Target, a bacterial ribonuclease H: MSEGKVVDVFTDGACSGNPGPGGWAAILRYNGHEKELSGGEKETTNNRMEMQAVIEGLRALKRRSRVRLHTDSQYVKQGVEDWLEGWKAKGWKTASRKPVKNQDLWQEIDLLLVRHDVSFHWVRGHDGHPENERADALARASVPR

Starting design, a 68-residue minibinder: MDPELSEMAFQIAEDSIEFINRQGLSKKQKKKLKKLVQKLMRKFYEQGVFPKDFNLEYFFEKQGLLIN

Co-folded model of the target and the binder:
């Protein structure tokens, strides 16, 4: 796989109330082509919508790919960088032996990170990134009602 | 930085905002409780619970903890 064969995936989530109605969006960019994905849920959280955007963006890839994944979610960042390895090692229990919050989505993210070669690019919010602003707008537009 | 502490801090924040928004509280009561949650998160930040590059104000914005 050459360096020019990388898929860029730009993600964002939004929630109108937290918890409450939410939306997610992913923009896939590859070889000059773009694909936009989005969806909404009537009752969710901002963190779950950020995670869902990552999941759906990666799920749209039909074969093993090299991916640059762009997100401004500090929750996703902390999970991927600091928590996920420990959760897997401990059978998906917290230190207090309770189920991991949002475990269902974390397990999906883990499977997709095994399937694809993903490099996370942590975007600062409000830092003038056009693709992330566009993903944000799509996510907000997808919030039910 | 202790990953367990940051995990607990995020869980506390998410559980707190869920409680605040589901209790049928007045706008004034919600504002007061959000201020208390913010105060707690700031103390966690000051004590090194989050990474040094953590953007606390953006965290408040995304989690629905901003005071309007």

Ribonuclease H cuts the RNA strand of RNA-DNA hybrids. The site on this target combines a helical patch (Q74, Y75, K77, Q78, D82, W83, W87), loops carrying N18, P19, T94, K101 and H126, and a polar, acidic region around D12, N47, E50 and D72. The binder's helix 1 runs from target W83 toward N18, the loop before its helix 3 lies against target Q74, K77 and Q78, and helix 3 reaches the acidic region.

All structures and binding effects here are model predictions, and experiments could show something different. Each step applies one or more swaps to the parent sequence, meaning the best design so far, and is compared with it.

Step 1 checks E14K+E18V in silico, and it looks like a large downgrade. In the parent's helix 1, E14 hydrogen-bonds to target T45 and rests against target K101, while E18 lies on target P19. The variant has no reliable pose, so its contacts are unknown. A lysine beside target K101 could bring charge repulsion, and valine is a poor helix former, but the effects of the two swaps cannot be separated.

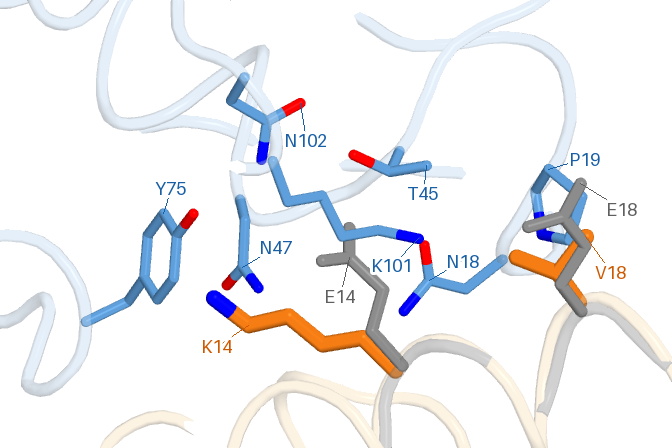
E14K+E18V laid onto the parent's pose near target P19, T45 and K101, with old side chains gray, new ones orange and target residues blue. These views use one predicted model apiece and draw its polar contacts as dashes; only those that persist from model to model count as bonds in the text.

In step 2, I17M+Q29E leaves the design a stronger predicted binder. In helix 1, I17 sits against target N18, whereas M17 only grazes target N18 and P19. Position 29, in helix 2, makes no lasting target contact as either residue. Elsewhere, binder M1 settles against target D82, and binder R22 loses its salt bridge to target E43. These contacts do not explain the gain, and neither swap can take the credit alone. Both enter the parent sequence.

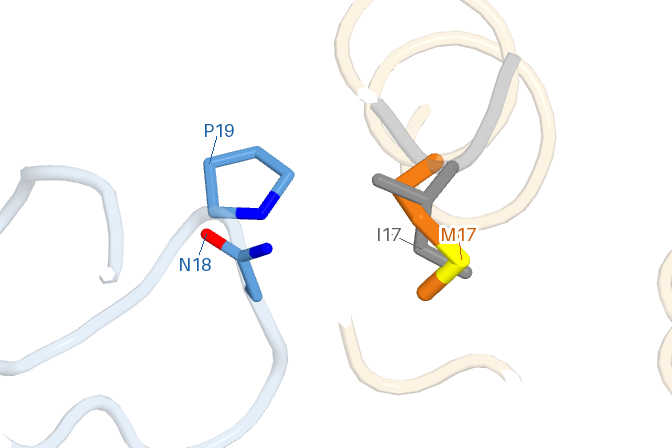
I17M beside target N18 and P19.

Step 3 tries F54L, which lowers predicted affinity. F54 sits in the binder loop before helix 3 and leans on target Q74. Leucine still reaches Q74, but the neighboring binder N55 loses its backbone hydrogen bond to that residue, and new contacts along helix 1 do not compensate. The broad, flat ring probably holds this loop in place better than a branched side chain does.

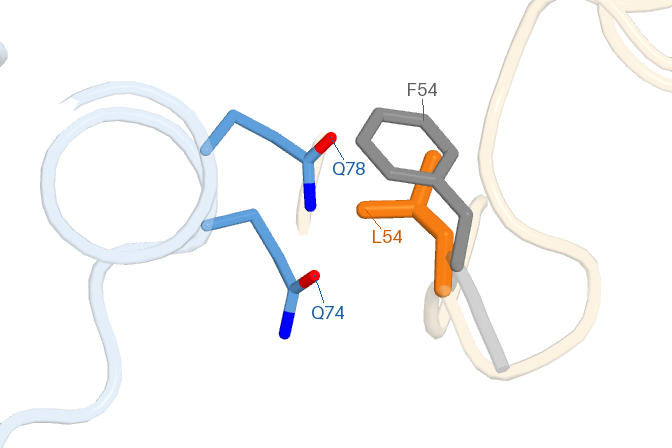
F54L with target Q74 and Q78.

In step 4, modelled engagement of the target by the N55T variant wanes sharply. N55 bonds to target Q74 through its backbone, which threonine could do in principle, yet no dependable pose emerges. One possible reason is loop geometry: asparagine readily adopts backbone angles that are awkward for the beta-branched threonine.

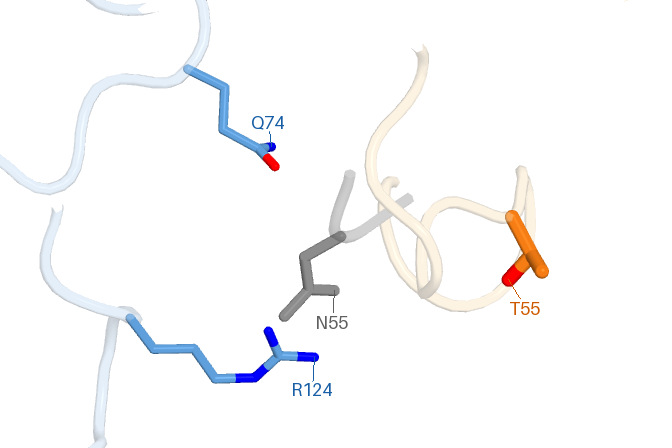
N55T laid onto the parent's pose, with target Q74 and R124.

Step 5 checks F54Q, and the prediction is a major downgrade. Glutamine keeps the contact with target Q74, but the backbone bond from binder N55 disappears again, and binder F10 loses touch with target Q78. A new salt bridge from binder K62 to target D72 does not rescue it. Simply reaching Q74 appears insufficient, and a flexible polar side chain seems a poorer substitute for the ring than leucine.

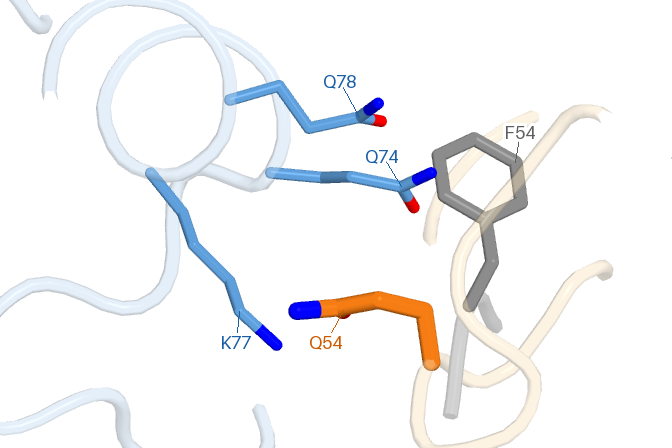
F54Q among target Q74, K77 and Q78.

F54A, in step 6, leaves the design a much weaker binder in the model. Alanine hardly reaches target Q74, and the backbone bond from binder N55 is once more missing. Its loss with leucine, glutamine and alanine alike suggests that F54 both covers the target surface and positions the next residue.

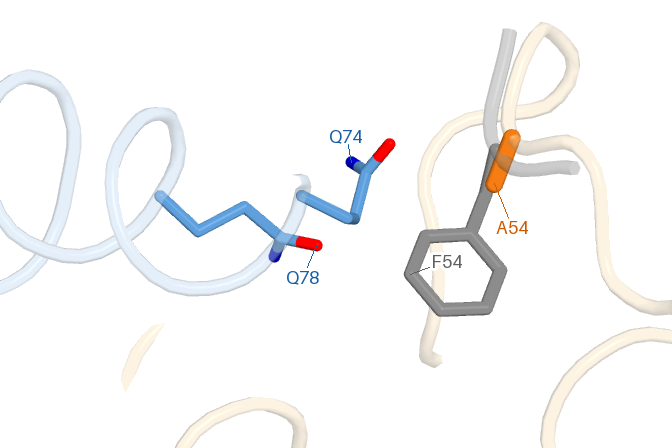
F54A with target Q74 and Q78.

Step 7 pairs F54R+Q63G, and computed affinity falls steeply. R54 finds no stable contact where phenylalanine lay on target Q74. In helix 3, Q63 bonds to target N18 through its backbone and also hydrogen-bonds to target N47, and G63 keeps neither link. The binder shifts, losing the hydrogen bonds from its P3 to target W83 and from its E14 to target T45. Either swap could be responsible, since each removes an attachment and glycine also tends to loosen helices.

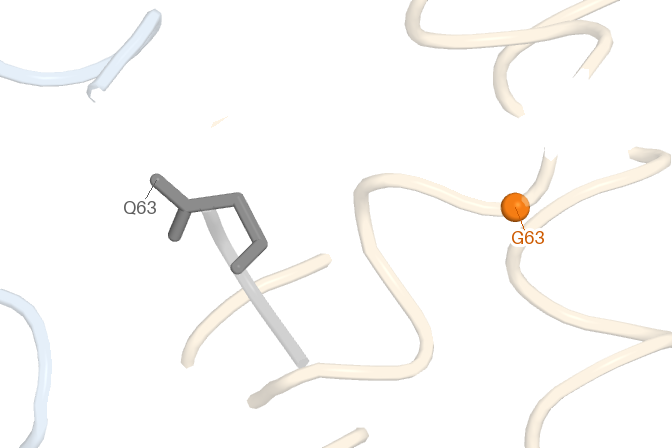
Q63G, with the old binder laid onto the new pose and no target residue close enough to be drawn.

In step 8, predicted engagement by the E7Y variant intensifies. In helix 1, E7 lies against target W83 and W87 and hydrogen-bonds to W87. Tyrosine gives up that bond but keeps contact with both tryptophans, extends to target T94 and K101, and hydrogen-bonds to the K101 backbone. Nearby, binder E4 trades its salt bridge with target K90 for contact with T94 and a bond to the A95 backbone. An aromatic ring with a polar tip likely suits this tryptophan-lined surface better than a charged carboxylate. E7Y joins the parent sequence.

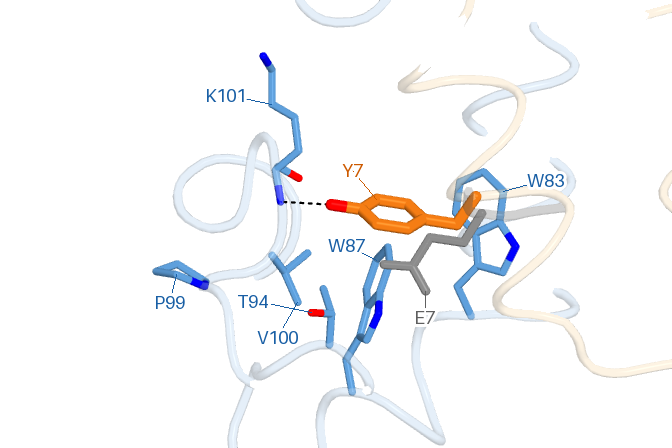
E7Y among target W83, W87, T94 and K101.

Step 9 checks P3S+E4L at the start of helix 1, and it looks like a downgrade in silico. S3 preserves the proline's contact with target D82 and its backbone bond to target W83, and adds a bond to the D82 backbone. L4, however, loses the glutamate's hold on target T94 and A95. That loss is a plausible cause, although proline and glutamate both suit the start of a helix, so either swap might matter.

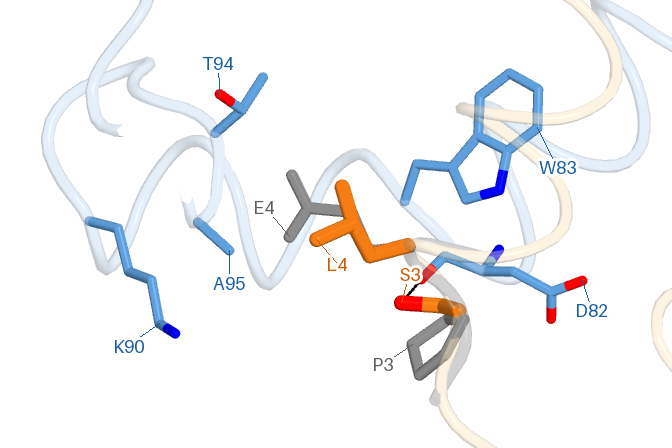
P3S+E4L near target D82, W83, T94 and A95.

In step 10, N21S leaves the design about as good a predicted binder as before. Late in helix 1, N21 hydrogen-bonds to the backbone of target G17, while the shorter serine merely brushes target P19. This peripheral bond seems to be worth little, perhaps because water can replace it. The parent sequence keeps N21.

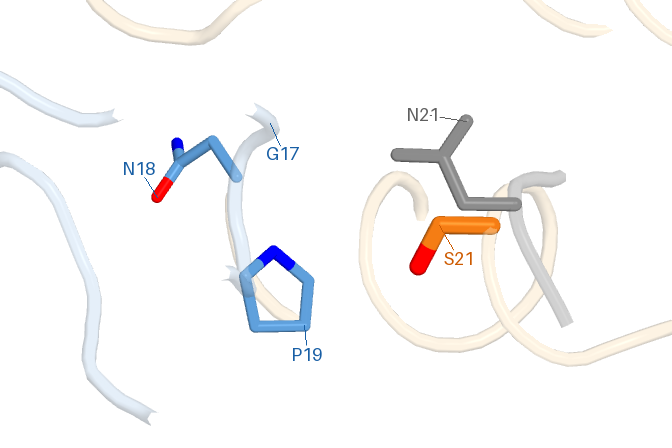
N21S beside target G17, N18 and P19.

Step 11 brings E18D+F50Y, which greatly lowers predicted affinity. In the parent, E18 of helix 1 rests on target P19, and the binder's loop residue F50 only skims target Q78. The model cannot place the variant with confidence, and these modest contacts do not explain why. Aspartate is shorter and less suited to a helix than glutamate, and the added hydroxyl at position 50 might disturb the binder's own packing, but both ideas are conjecture.

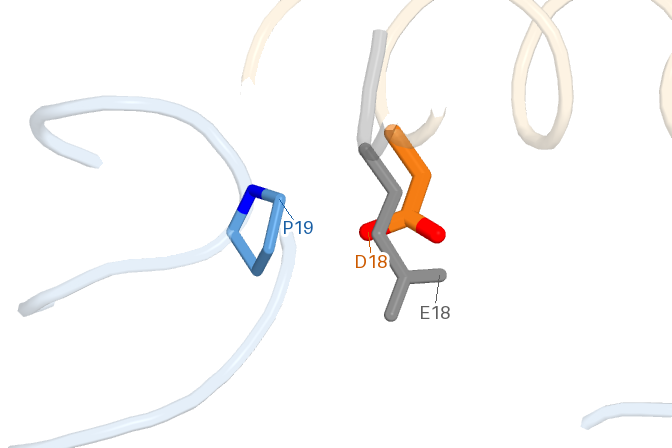
E18D next to target P19.

In step 12, computed engagement by the Y7N+M17W variant drops a long way. N7 touches only target W83, giving up the tyrosine's reach to W87, T94 and K101, and binder E4 lets go of target T94 and A95. Farther along helix 1, W17 improves on the methionine's glancing contact by lying against target N18 and bonding to its backbone. Given step 8, losing the tyrosine is the likelier cause, though W17 is never tested alone.

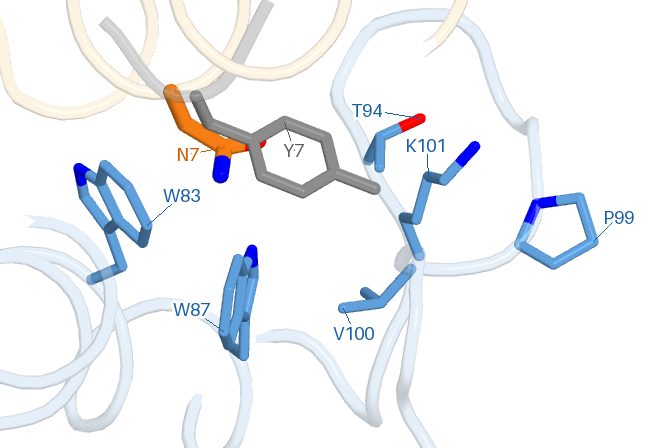
Y7N with target W83, W87, T94 and K101.

Step 13 checks S6H, and it comes out as a large predicted downgrade. From helix 1, S6 hydrogen-bonds to target Q78 and W83. Histidine presses against the same residues without those bonds, while binder P3, E4 and P51 lose their packing on target D82, T94 and Q78, respectively. The spread of these losses suggests that the ring is too bulky for the space and nudges the surrounding interface apart.

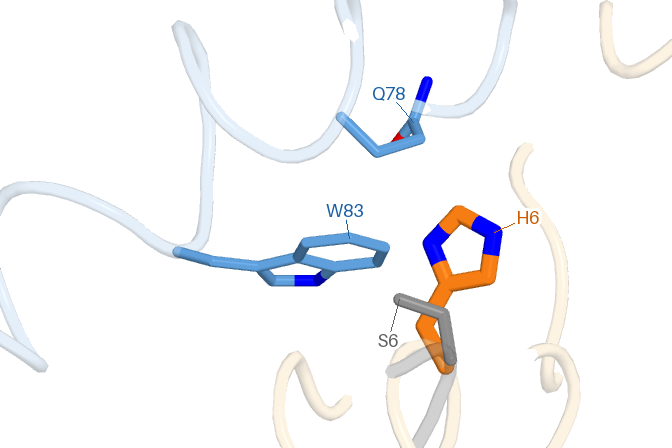
S6H beside target Q78 and W83.

F10L, in step 14, leaves the design a far weaker predicted binder. F10, in helix 1, fits against target Q74, Y75 and W83. Leucine keeps Y75 and W83 but falls short of Q74, and binder N55 also loses its backbone bond to Q74. New polar contacts with target N18 and K101 do not make up the difference. Hydrophobicity alone seems inadequate here, probably because the hollow needs a larger, flatter side chain.

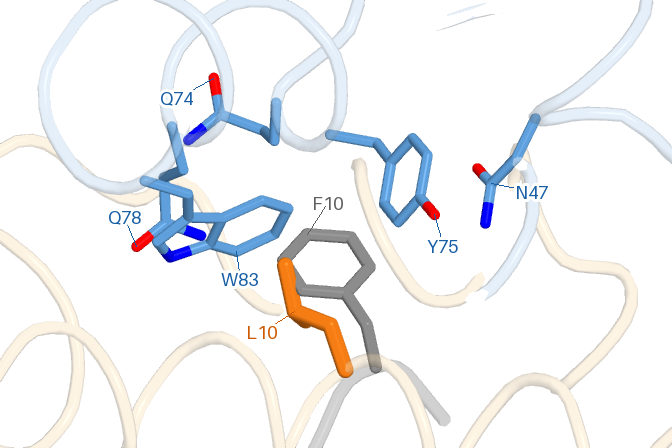
F10L among target Q74, Y75 and W83.

Step 15 tries F10W, which raises predicted affinity. Tryptophan retains the phenylalanine's contacts with target Q74, Y75 and W83, reaches N47, and hydrogen-bonds to Q78. The gain comes even though binder E14 loses its hold on target T45. The larger ring system likely fills the hollow more completely, with its NH available for the polar rim. F10W joins the parent sequence.

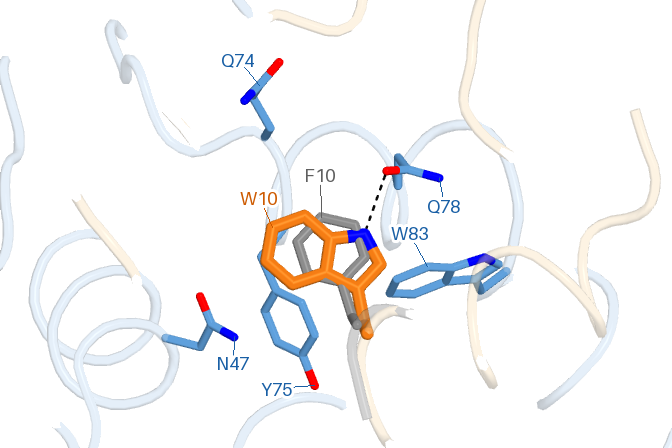
F10W among target N47, Q74, Y75, Q78 and W83.

In step 16, modelled engagement by the S6A+Y58H variant stays essentially unchanged. A6 loses the serine's hydrogen bonds and scarcely meets target Q78 and W83. In helix 3, H58 keeps the tyrosine's bond and packing with target D72 but no longer touches G125 or H126, and binder K62 gains a salt bridge to D72. The swaps could offset each other, but the result suggests that small size matters more at position 6 than the hydroxyl does. The parent sequence stays as it is.

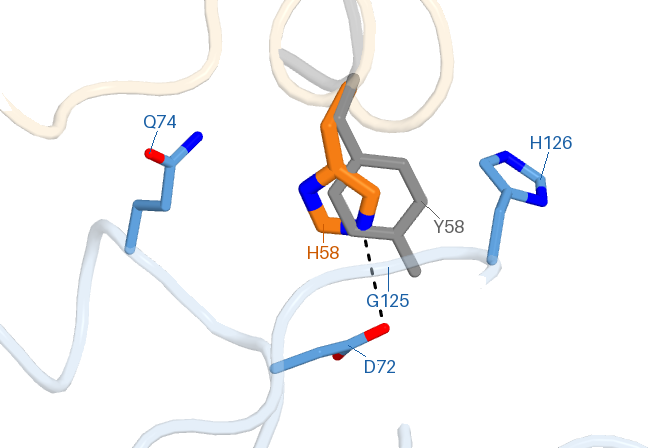
Y58H with target D72, G125 and H126.

The best design overall comes from step 15. It carries E7Y+F10W+I17M+Q29E and is predicted to bind far better than the starting design, with a confidently modelled interface.

Final sequence: MDPELSYMAWQIAEDSMEFINRQGLSKKEKKKLKKLVQKLMRKFYEQGVFPKDFNLEYFFEKQGLLIN

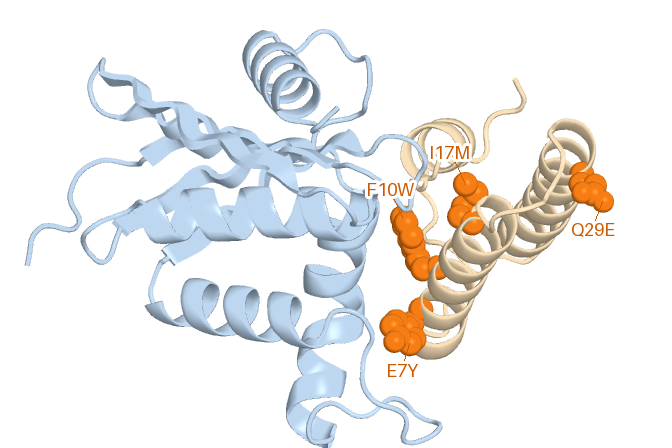
The whole final complex, with the target pale blue, the binder pale orange and side chains that differ from the start as orange spheres.

Against this target, the predictions favor aromatic side chains at three binder positions: tyrosine at 7, spanning target W83 and W87 and bonding to the K101 backbone; tryptophan at 10, filling the space by target Q74, Y75 and W83 and bonding to Q78; and phenylalanine at 54, resting on target Q74. They also favor a small residue at binder position 6 and asparagine at 55, whose backbone bonds to target Q74, while position 21 tolerates serine. M17 and E29 are supported only as a pair. The final model also has salt bridges from binder D53 to target K77 and from binder K62 to target D12 and E50, although no swap tests them.

The predictions argue against histidine's bulk at binder position 6, leucine at 10, non-aromatic replacements at 54 and threonine at 55. Changes to binder P3, E4, E14, E18, F50 and Q63 also call for caution, though each fares badly only in combination with another swap.